# Reading a nanobody interface on a Dyadobacter ACT domain-containing protein

The starting design is a nanobody that lies across the β-strands of its target, an ACT domain-containing protein from Dyadobacter, using all three CDRs and part of its framework.

Target: MENQPAGPSRISIYASDVNNVLSRILHTFGKSRFDVHYIQIFKTEDPELKLIIVEASFPKEMMTLIISRIEKIIEVHRAFAHLEEEQETKAL

Starting design: EVQLVESGGGLVQPGRSLTLSCAASGFTSDIFWAGWYRQAPGKQRELVAAIFRTSKQYADSVKGRFTISRDNAKNSIYLQMNSLRPEDTALYYCAANERGGLLAYWGQGTQVTVSS

Backbone model:
């Protein structure tokens, strides 16, 4: 029962070097075969800081490990996840 | 334990303003990051505005019209929405992360409808 699909999760990352951070994230997700759904990048009022939002599917039990790995990237100032479940089932 | 409750939504005419509020409870430390998302029927939930430390971020579609703010003394997050347009119609969710936490929590949403 390994690698069961999970619903999409959203990760917010504040970082000073978007290219390096994204490269590391995409490498990790590619090796684990996680599906990345979209990525958005926002400027902040601090010109050296960007907000990166990644939506991807990965097992929920891996959430803490994934966030910990992202926060070890030297350019990352903060990372955290949003749990996203069941909200769509009521609308349909 | 953690709970976010949005309020202030409603039906308004185009060009008018609304202020959304989000009351947070159950956090053990200060709100560190906060954001507002919205979801229109048939669309993905999208970030509208976020605040981290003192920096604010906005979707291009709301820049100049919407303002996010946070009051840690009241455990509250606000979204001032000016010059509302029909395309701003959506269910608006607040989300917040406390200092030292790895997870952000969602509220249940408040409906904003902009129509003549």
């Amino acid at each position: 029962m390994e690698n069961q699909p999970a619903g999409p999760s959203r990760i917010s990352i504040y970082a000073s070097d978007v290219n390096n951070v994204l490269s590391r994230i995409l490498h990790t997700f590619g090796k684990s075969r996680f599906d990345v759904h979209y990525i958005q990048i926002f400027k902040t009022e601090d010109p050296e800081l960007k907000l990166i939002i990644v939506e991807a599917s990965f097992p929920k039990e891996m959430m803490t490990l994934i966030i910990s790995r992202i926060e070890k990237i030297i350019e990352v100032h903060r990372a955290f996840a949003h749990l996203e479940e069941e909200q769509e089932t009521k609308a349909l | 334990e953690v709970q976010l409750v949005e309020s202030g939504g409603g039906l308004v005419q185009p060009g008018r303003s609304l202020t959304l509020s989000c009351a947070a409870s159950g956090f053990t430390s200060d709100i560190f990051w906060a954001g507002w998302y919205r979801q229109a029927p048939g669309k993905q939930r999208e970030l509208v505005a976020a605040i981290f430390r003192t920096s604010k971020q906005y979707a291009d579609s709301v820049k100049g019209r919407f303002t996010i703010s946070r009051d840690n003394a009241k455990n509250s997050i606000y979204l001032q929405m000016n010059s509302l347009r029909p395309e701003d119609t959506a269910l608006y969710y607040c989300a917040a992360n406390e200092r030292g936490g790895l997870l952000a929590y969602w509220g249940q949403g408040t409906q904003v409808t902009v129509s003549s």

Numbering is sequential along each chain, not by antibody convention. Binder W33, F52 and Q57 gather around target Y14, while binder L102 and A104 pair their backbones with target A81. From the framework, L47 rests on target F42 and I53, and Y37 and W106 meet target H82.

All structures and effects described here come from computation, not from experiment. Each variant mutates the binder and is compared with the reference, the leading design at that point.

## W33→F

What happens with a smaller aromatic ring in CDR1?

Result: The variant is level with the reference in silico, so W33 stays. Phenylalanine loses the hydrogen bond to target Y14 but still lies against Y14, F80 and H82, which suggests that the bond is dispensable.

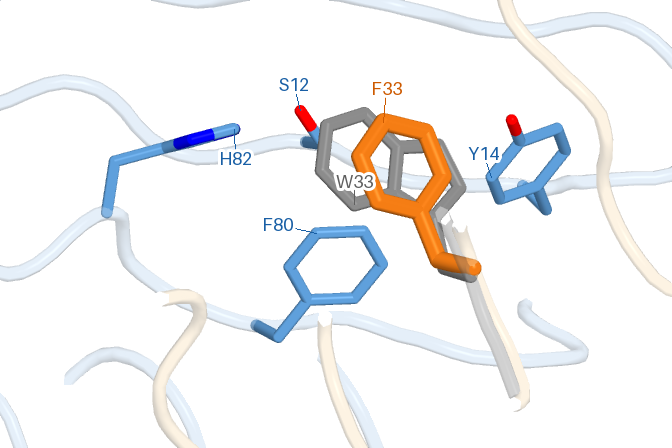
W33→F beside target S12, Y14, F80 and H82, with the old side chain gray, the new one orange and target residues blue. These views use one predicted model apiece and draw its polar contacts as dashes; the text counts only contacts that most of the models share.

## F32→I and L103→F

What if CDR1 gives up a ring while CDR3 gains one?

Result: The pair outperforms in silico and becomes the reference. I32 only grazes target R78, where F32 rested. F103 reaches beyond target L83 to M63 and A81, and binder L102 picks up target T64. Broader hydrophobic contact may explain the gain, though neither mutation is tested alone.

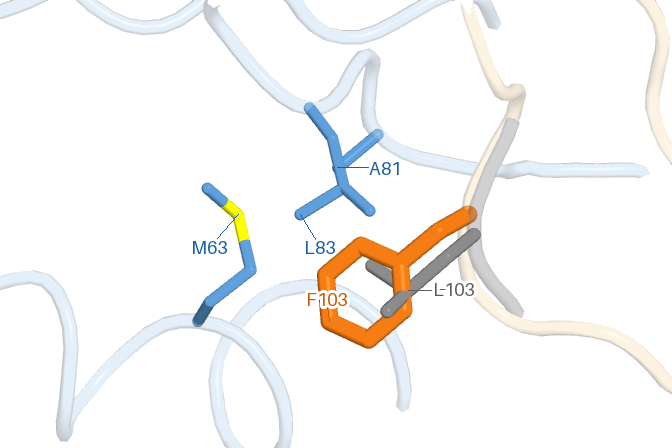
L103→F with target M63, A81 and L83.

## N97→D and F103→L

How does CDR3 fare with a negative charge at 97 and leucine back at 103?

Result: The combination is computed to be unfavorable. D97 turns a hydrogen bond with target R78 into a salt bridge, while L103 keeps target M63 and A81 but loses L83. Either the lost packing or the cost of desolvating a charge could be responsible.

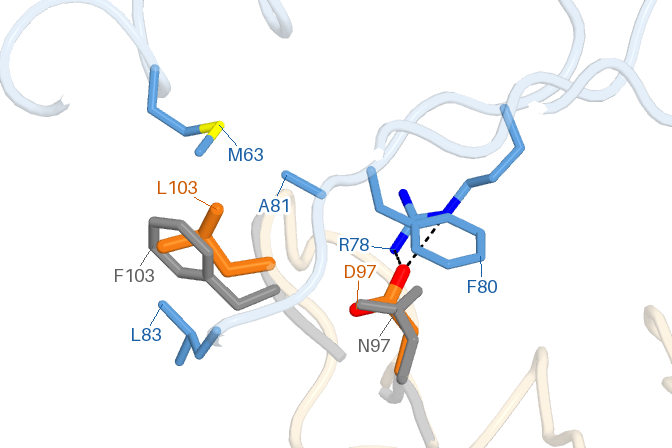
N97→D and F103→L with target M63, R78, F80, A81 and L83.

## F52→M

Can a flexible hydrophobic chain replace this CDR2 ring?

Result: Methionine underperforms in silico. It retains target Y14 and R78 but no longer reaches L49, so the broad, rigid ring probably fills this site better.

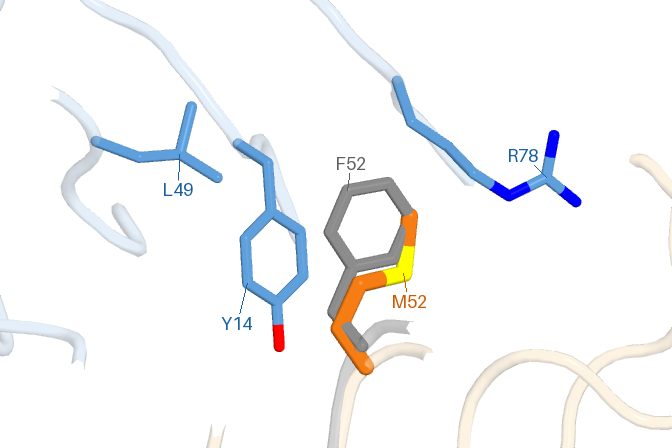
F52→M among target Y14, L49 and R78.

## S55→G

What follows from removing a small polar side chain in CDR2?

Result: The computed effect is unfavorable. Serine hydrogen-bonds to target T44, whereas glycine merely brushes target E45. Losing the hydroxyl, or loosening the loop, may account for this.

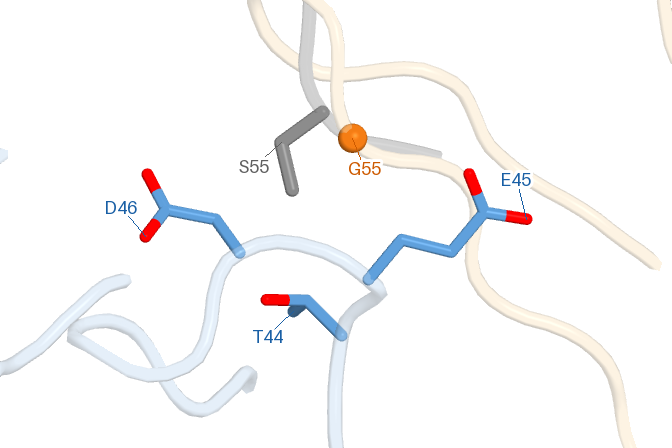
S55→G near target T44, E45 and D46.

## F52→A

Is a methyl group enough at position 52?

Result: This variant underperforms by a wide margin in silico. It cannot be placed reliably on the target, so its contacts are unknown. Presumably alanine is too short to span target Y14, L49 and R78 as phenylalanine does.

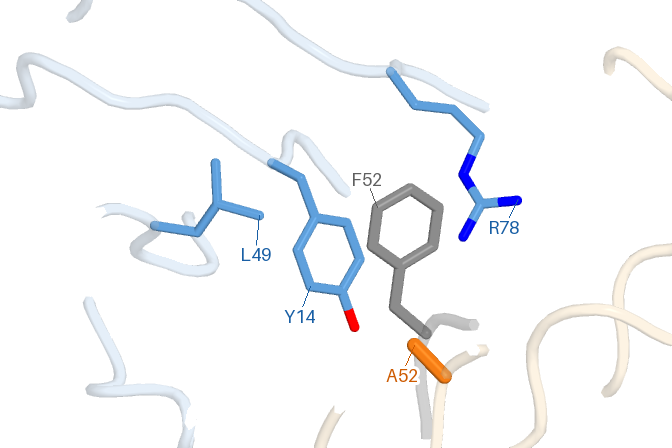
F52→A with target Y14, L49 and R78.

## Y58→R

What does a positive charge do at this CDR2 position?

Result: The mutation is computed to be neutral, and Y58 remains. Tyrosine scarcely meets target F42 and E45, while arginine forms a salt bridge with E45. Competition from water may leave that pairing little net value.

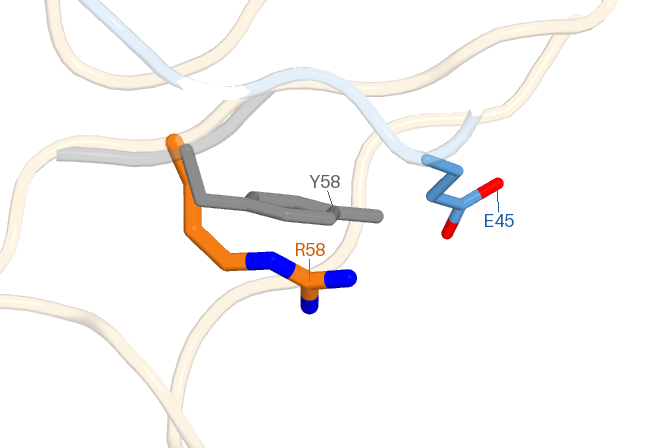
Y58→R beside target E45.

## A104→F

How does a ring in place of this CDR3 alanine fare?

Result: It is computed to be strongly unfavorable, and no trustworthy binding mode emerges. A104 sits against target F80 and H82, with its backbone bonded to target A81 and L83. So close an approach probably leaves no room for a ring.

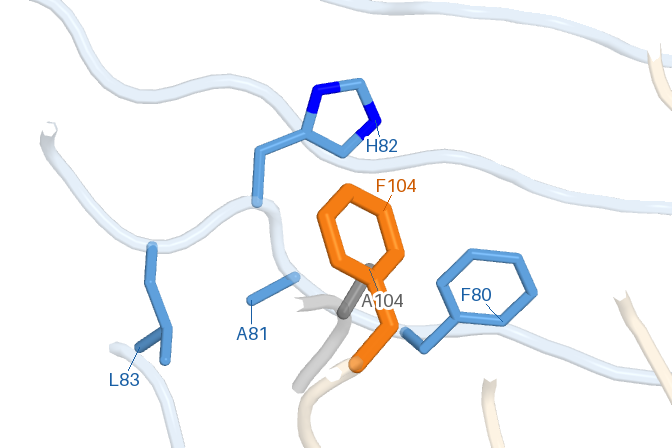
A104→F with target F80, A81, H82 and L83.

## N97→W

What about the largest side chain at position 97?

Result: Tryptophan heavily underperforms in silico, leaving the complex's geometry uncertain. Asparagine hydrogen-bonds to target R78 and leans on F80, in a space that may be too tight for an indole.

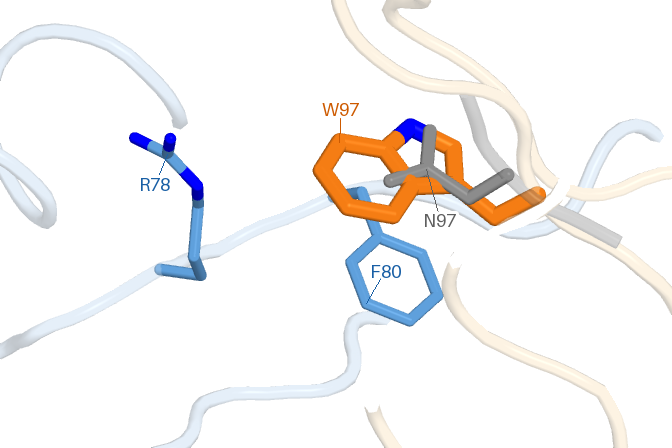
N97→W with target R78 and F80.

## W33→M

Does position 33 need to be aromatic?

Result: Methionine is computed to be highly unfavorable, with no dependable placement. Tryptophan lies against target Y14, F80 and H82. Since phenylalanine is tolerated, this aromatic cluster appears to call for a ring.

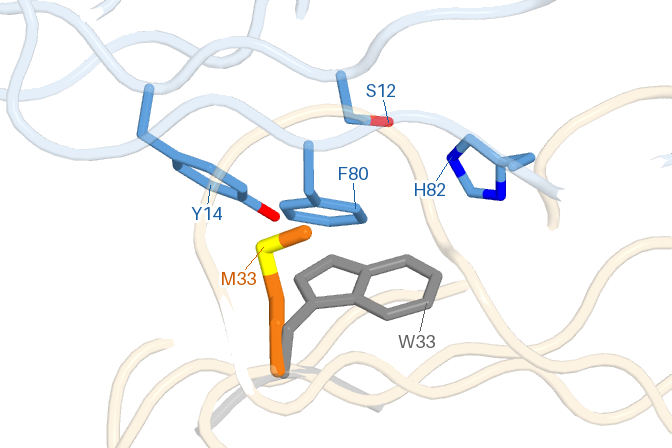
W33→M, laid onto the earlier design's pose, with target S12, Y14, F80 and H82.

## G101→A

Does one added methyl group matter in CDR3?

Result: The variant underperforms in silico. The backbone hydrogen bond to target R78 survives, but binder A104 loses its packing on target H82 and its backbone bond to L83, and binder Y105 also leaves target L83. Glycine may permit a loop shape that alanine disturbs.

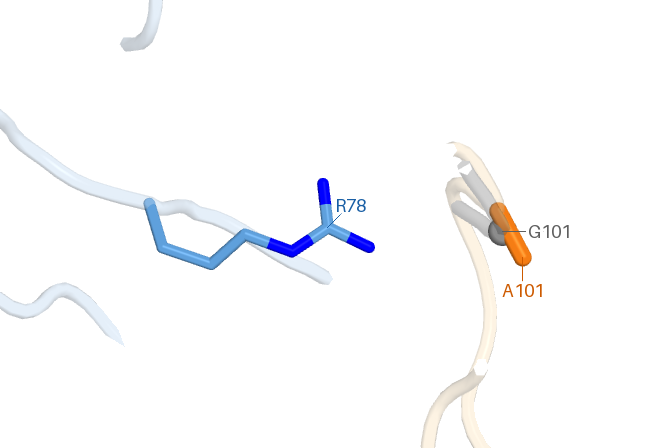
G101→A beside target R78.

## Q57→E and L102→P

What comes of an acid in CDR2 together with a proline in CDR3?

Result: Together they are computed to be unfavorable. E57 keeps glutamine's contacts with target Y14, T44 and L51. P102 keeps the backbone bond to target A81 but loses helix residues T64 and I67. That loss is a plausible cause, although the new charge may also contribute.

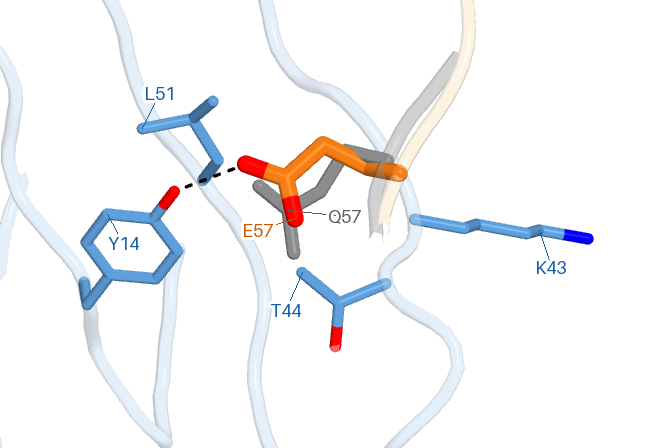
Q57→E with target Y14, K43, T44 and L51.

## N97→L

How does a nonpolar side chain of similar size do at 97?

Result: Leucine outperforms in silico, and this variant becomes the reference. It stays against target F80, although both position 97 and binder E98 lose hydrogen bonds to target R78, and binder L102 leaves target I67. A hydrophobic partner for that phenyl ring seems to outweigh these losses.

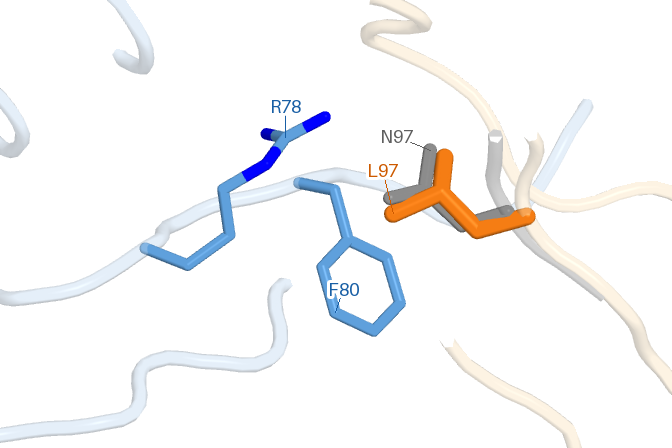
N97→L with target R78 and F80.

## L97→V

And if that side chain is shorter and β-branched?

Result: Valine underperforms leucine in silico. It still meets target F80, and binder I32 and E98 gain contact with target R78. However, binder Y37 loses target R10, and binder A104 loses target H82 and its backbone bond to L83. Valine's shape may shift how CDR3 sits.

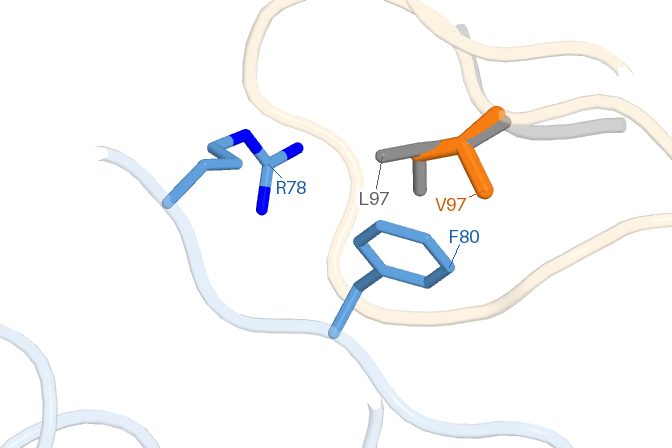
L97→V with target R78 and F80.

## Y58→R and A95→H

What if arginine at 58 comes with histidine at the base of CDR3?

Result: The pair is computed to be markedly unfavorable. Replacing residues that hardly reach the target, R58 forms a salt bridge with target E45, and H95 hydrogen-bonds to and presses on target H82. Binder L102 regains target I67, but binder A104 loses target H82 and its backbone bond to L83. Because Y58→R alone is neutral on an earlier reference, crowding by histidine is the likelier cause.

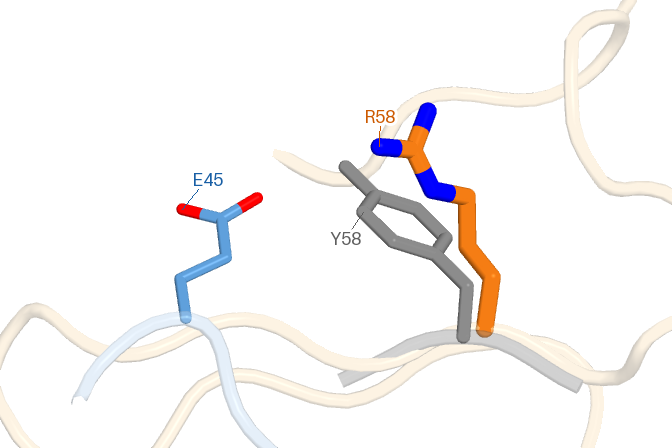
Y58→R near target E45.

## W33→F

How does phenylalanine at 33 fare now that the binder carries I32, L97 and F103?

Result: Here it outperforms in silico and is carried into the reference. F33 keeps target Y14 and F80, without the Y14 hydrogen bond or the H82 contact. Binder I32 gains target R78, while binder Y37 and Q57 lose target R10 and L51, respectively. These contacts do not readily explain the gain, but the intervening mutations apparently change which ring fits.

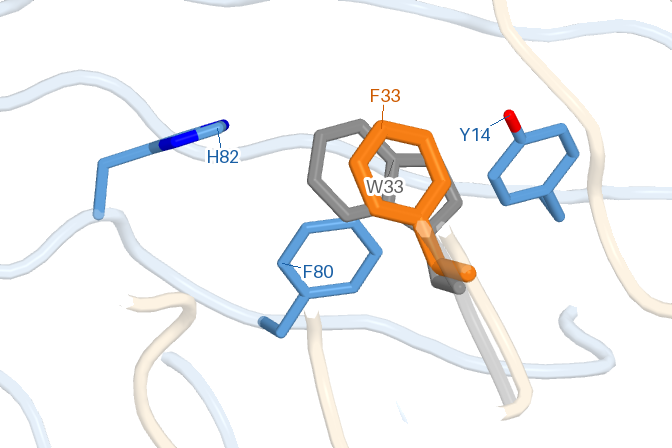
W33→F with target Y14, F80 and H82.

## A95→T

What does a small hydroxyl-bearing residue do at 95?

Result: The computed standing is essentially unchanged, so A95 stays. Threonine hydrogen-bonds to target H82, which alanine only skims, and binder F33 and Y37 regain target H82 and R10, respectively. Added contacts need not bring a predicted benefit.

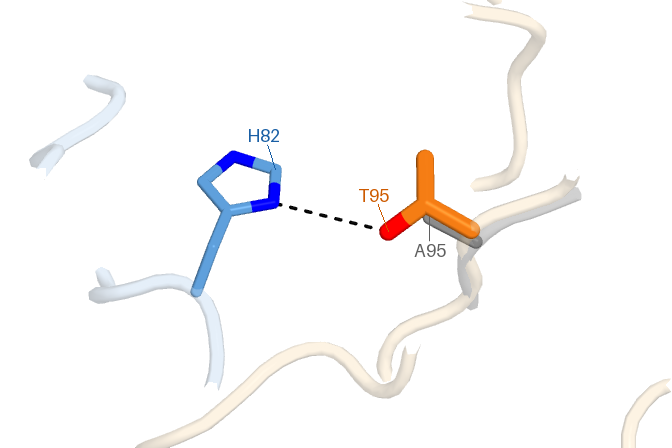
A95→T beside target H82.

## L102→V

Does shortening this CDR3 leucine make a difference?

Result: Valine roughly ties with the reference in silico, and L102 is retained. V102 gives up target T64 but holds I67 and the backbone bond to A81, which may be sufficient.

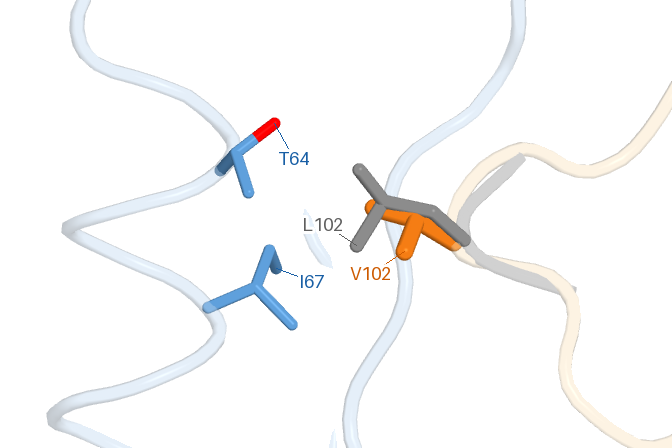
L102→V with target T64 and I67.

## What the target wants from a binder

The best design carries F32→I, W33→F, N97→L and L103→F. It far outperforms the start in silico, and its interface is predicted with moderate confidence.

Final design: EVQLVESGGGLVQPGRSLTLSCAASGFTSDIIFAGWYRQAPGKQRELVAAIFRTSKQYADSVKGRFTISRDNAKNSIYLQMNSLRPEDTALYYCAALERGGLFAYWGQGTQVTVSS

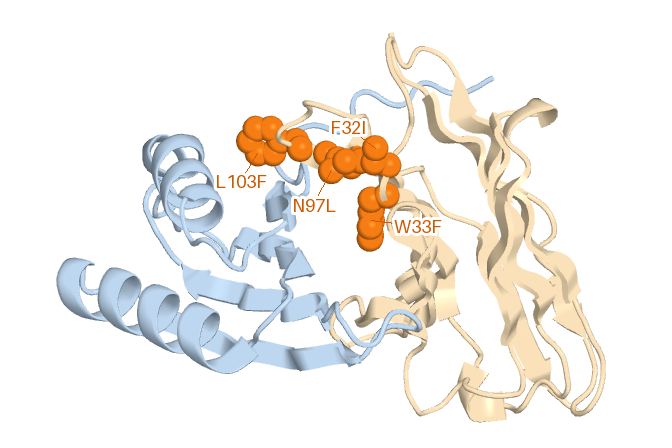
The final complex, with the target pale blue, the binder pale orange and side chains that differ from the start as orange spheres.

The predictions favor well-fitted hydrophobic side chains over the target's strands, especially around Y14 and F80. On the binder, that means rings at 33 and 52, with phenylalanine at both in the final setting, and leucine at 97. Phenylalanine at 103, against target M63, A81 and L83, also appears favored, though it is only ever changed alongside another mutation.

They also favor keeping the CDR3 backbone paired with target A81 and L83, with glycine at binder position 101, leucine or valine at 102 and alanine at 104. In CDR2, serine is preferred to glycine at 55.

The largest predicted penalties come from cutting 52 down to alanine, losing the ring at 33, or putting bulky rings at 97, 104 and probably 95. New salt bridges and hydrogen bonds bring no evident advantage in these variants, so shape appears to be the better guide on this surface.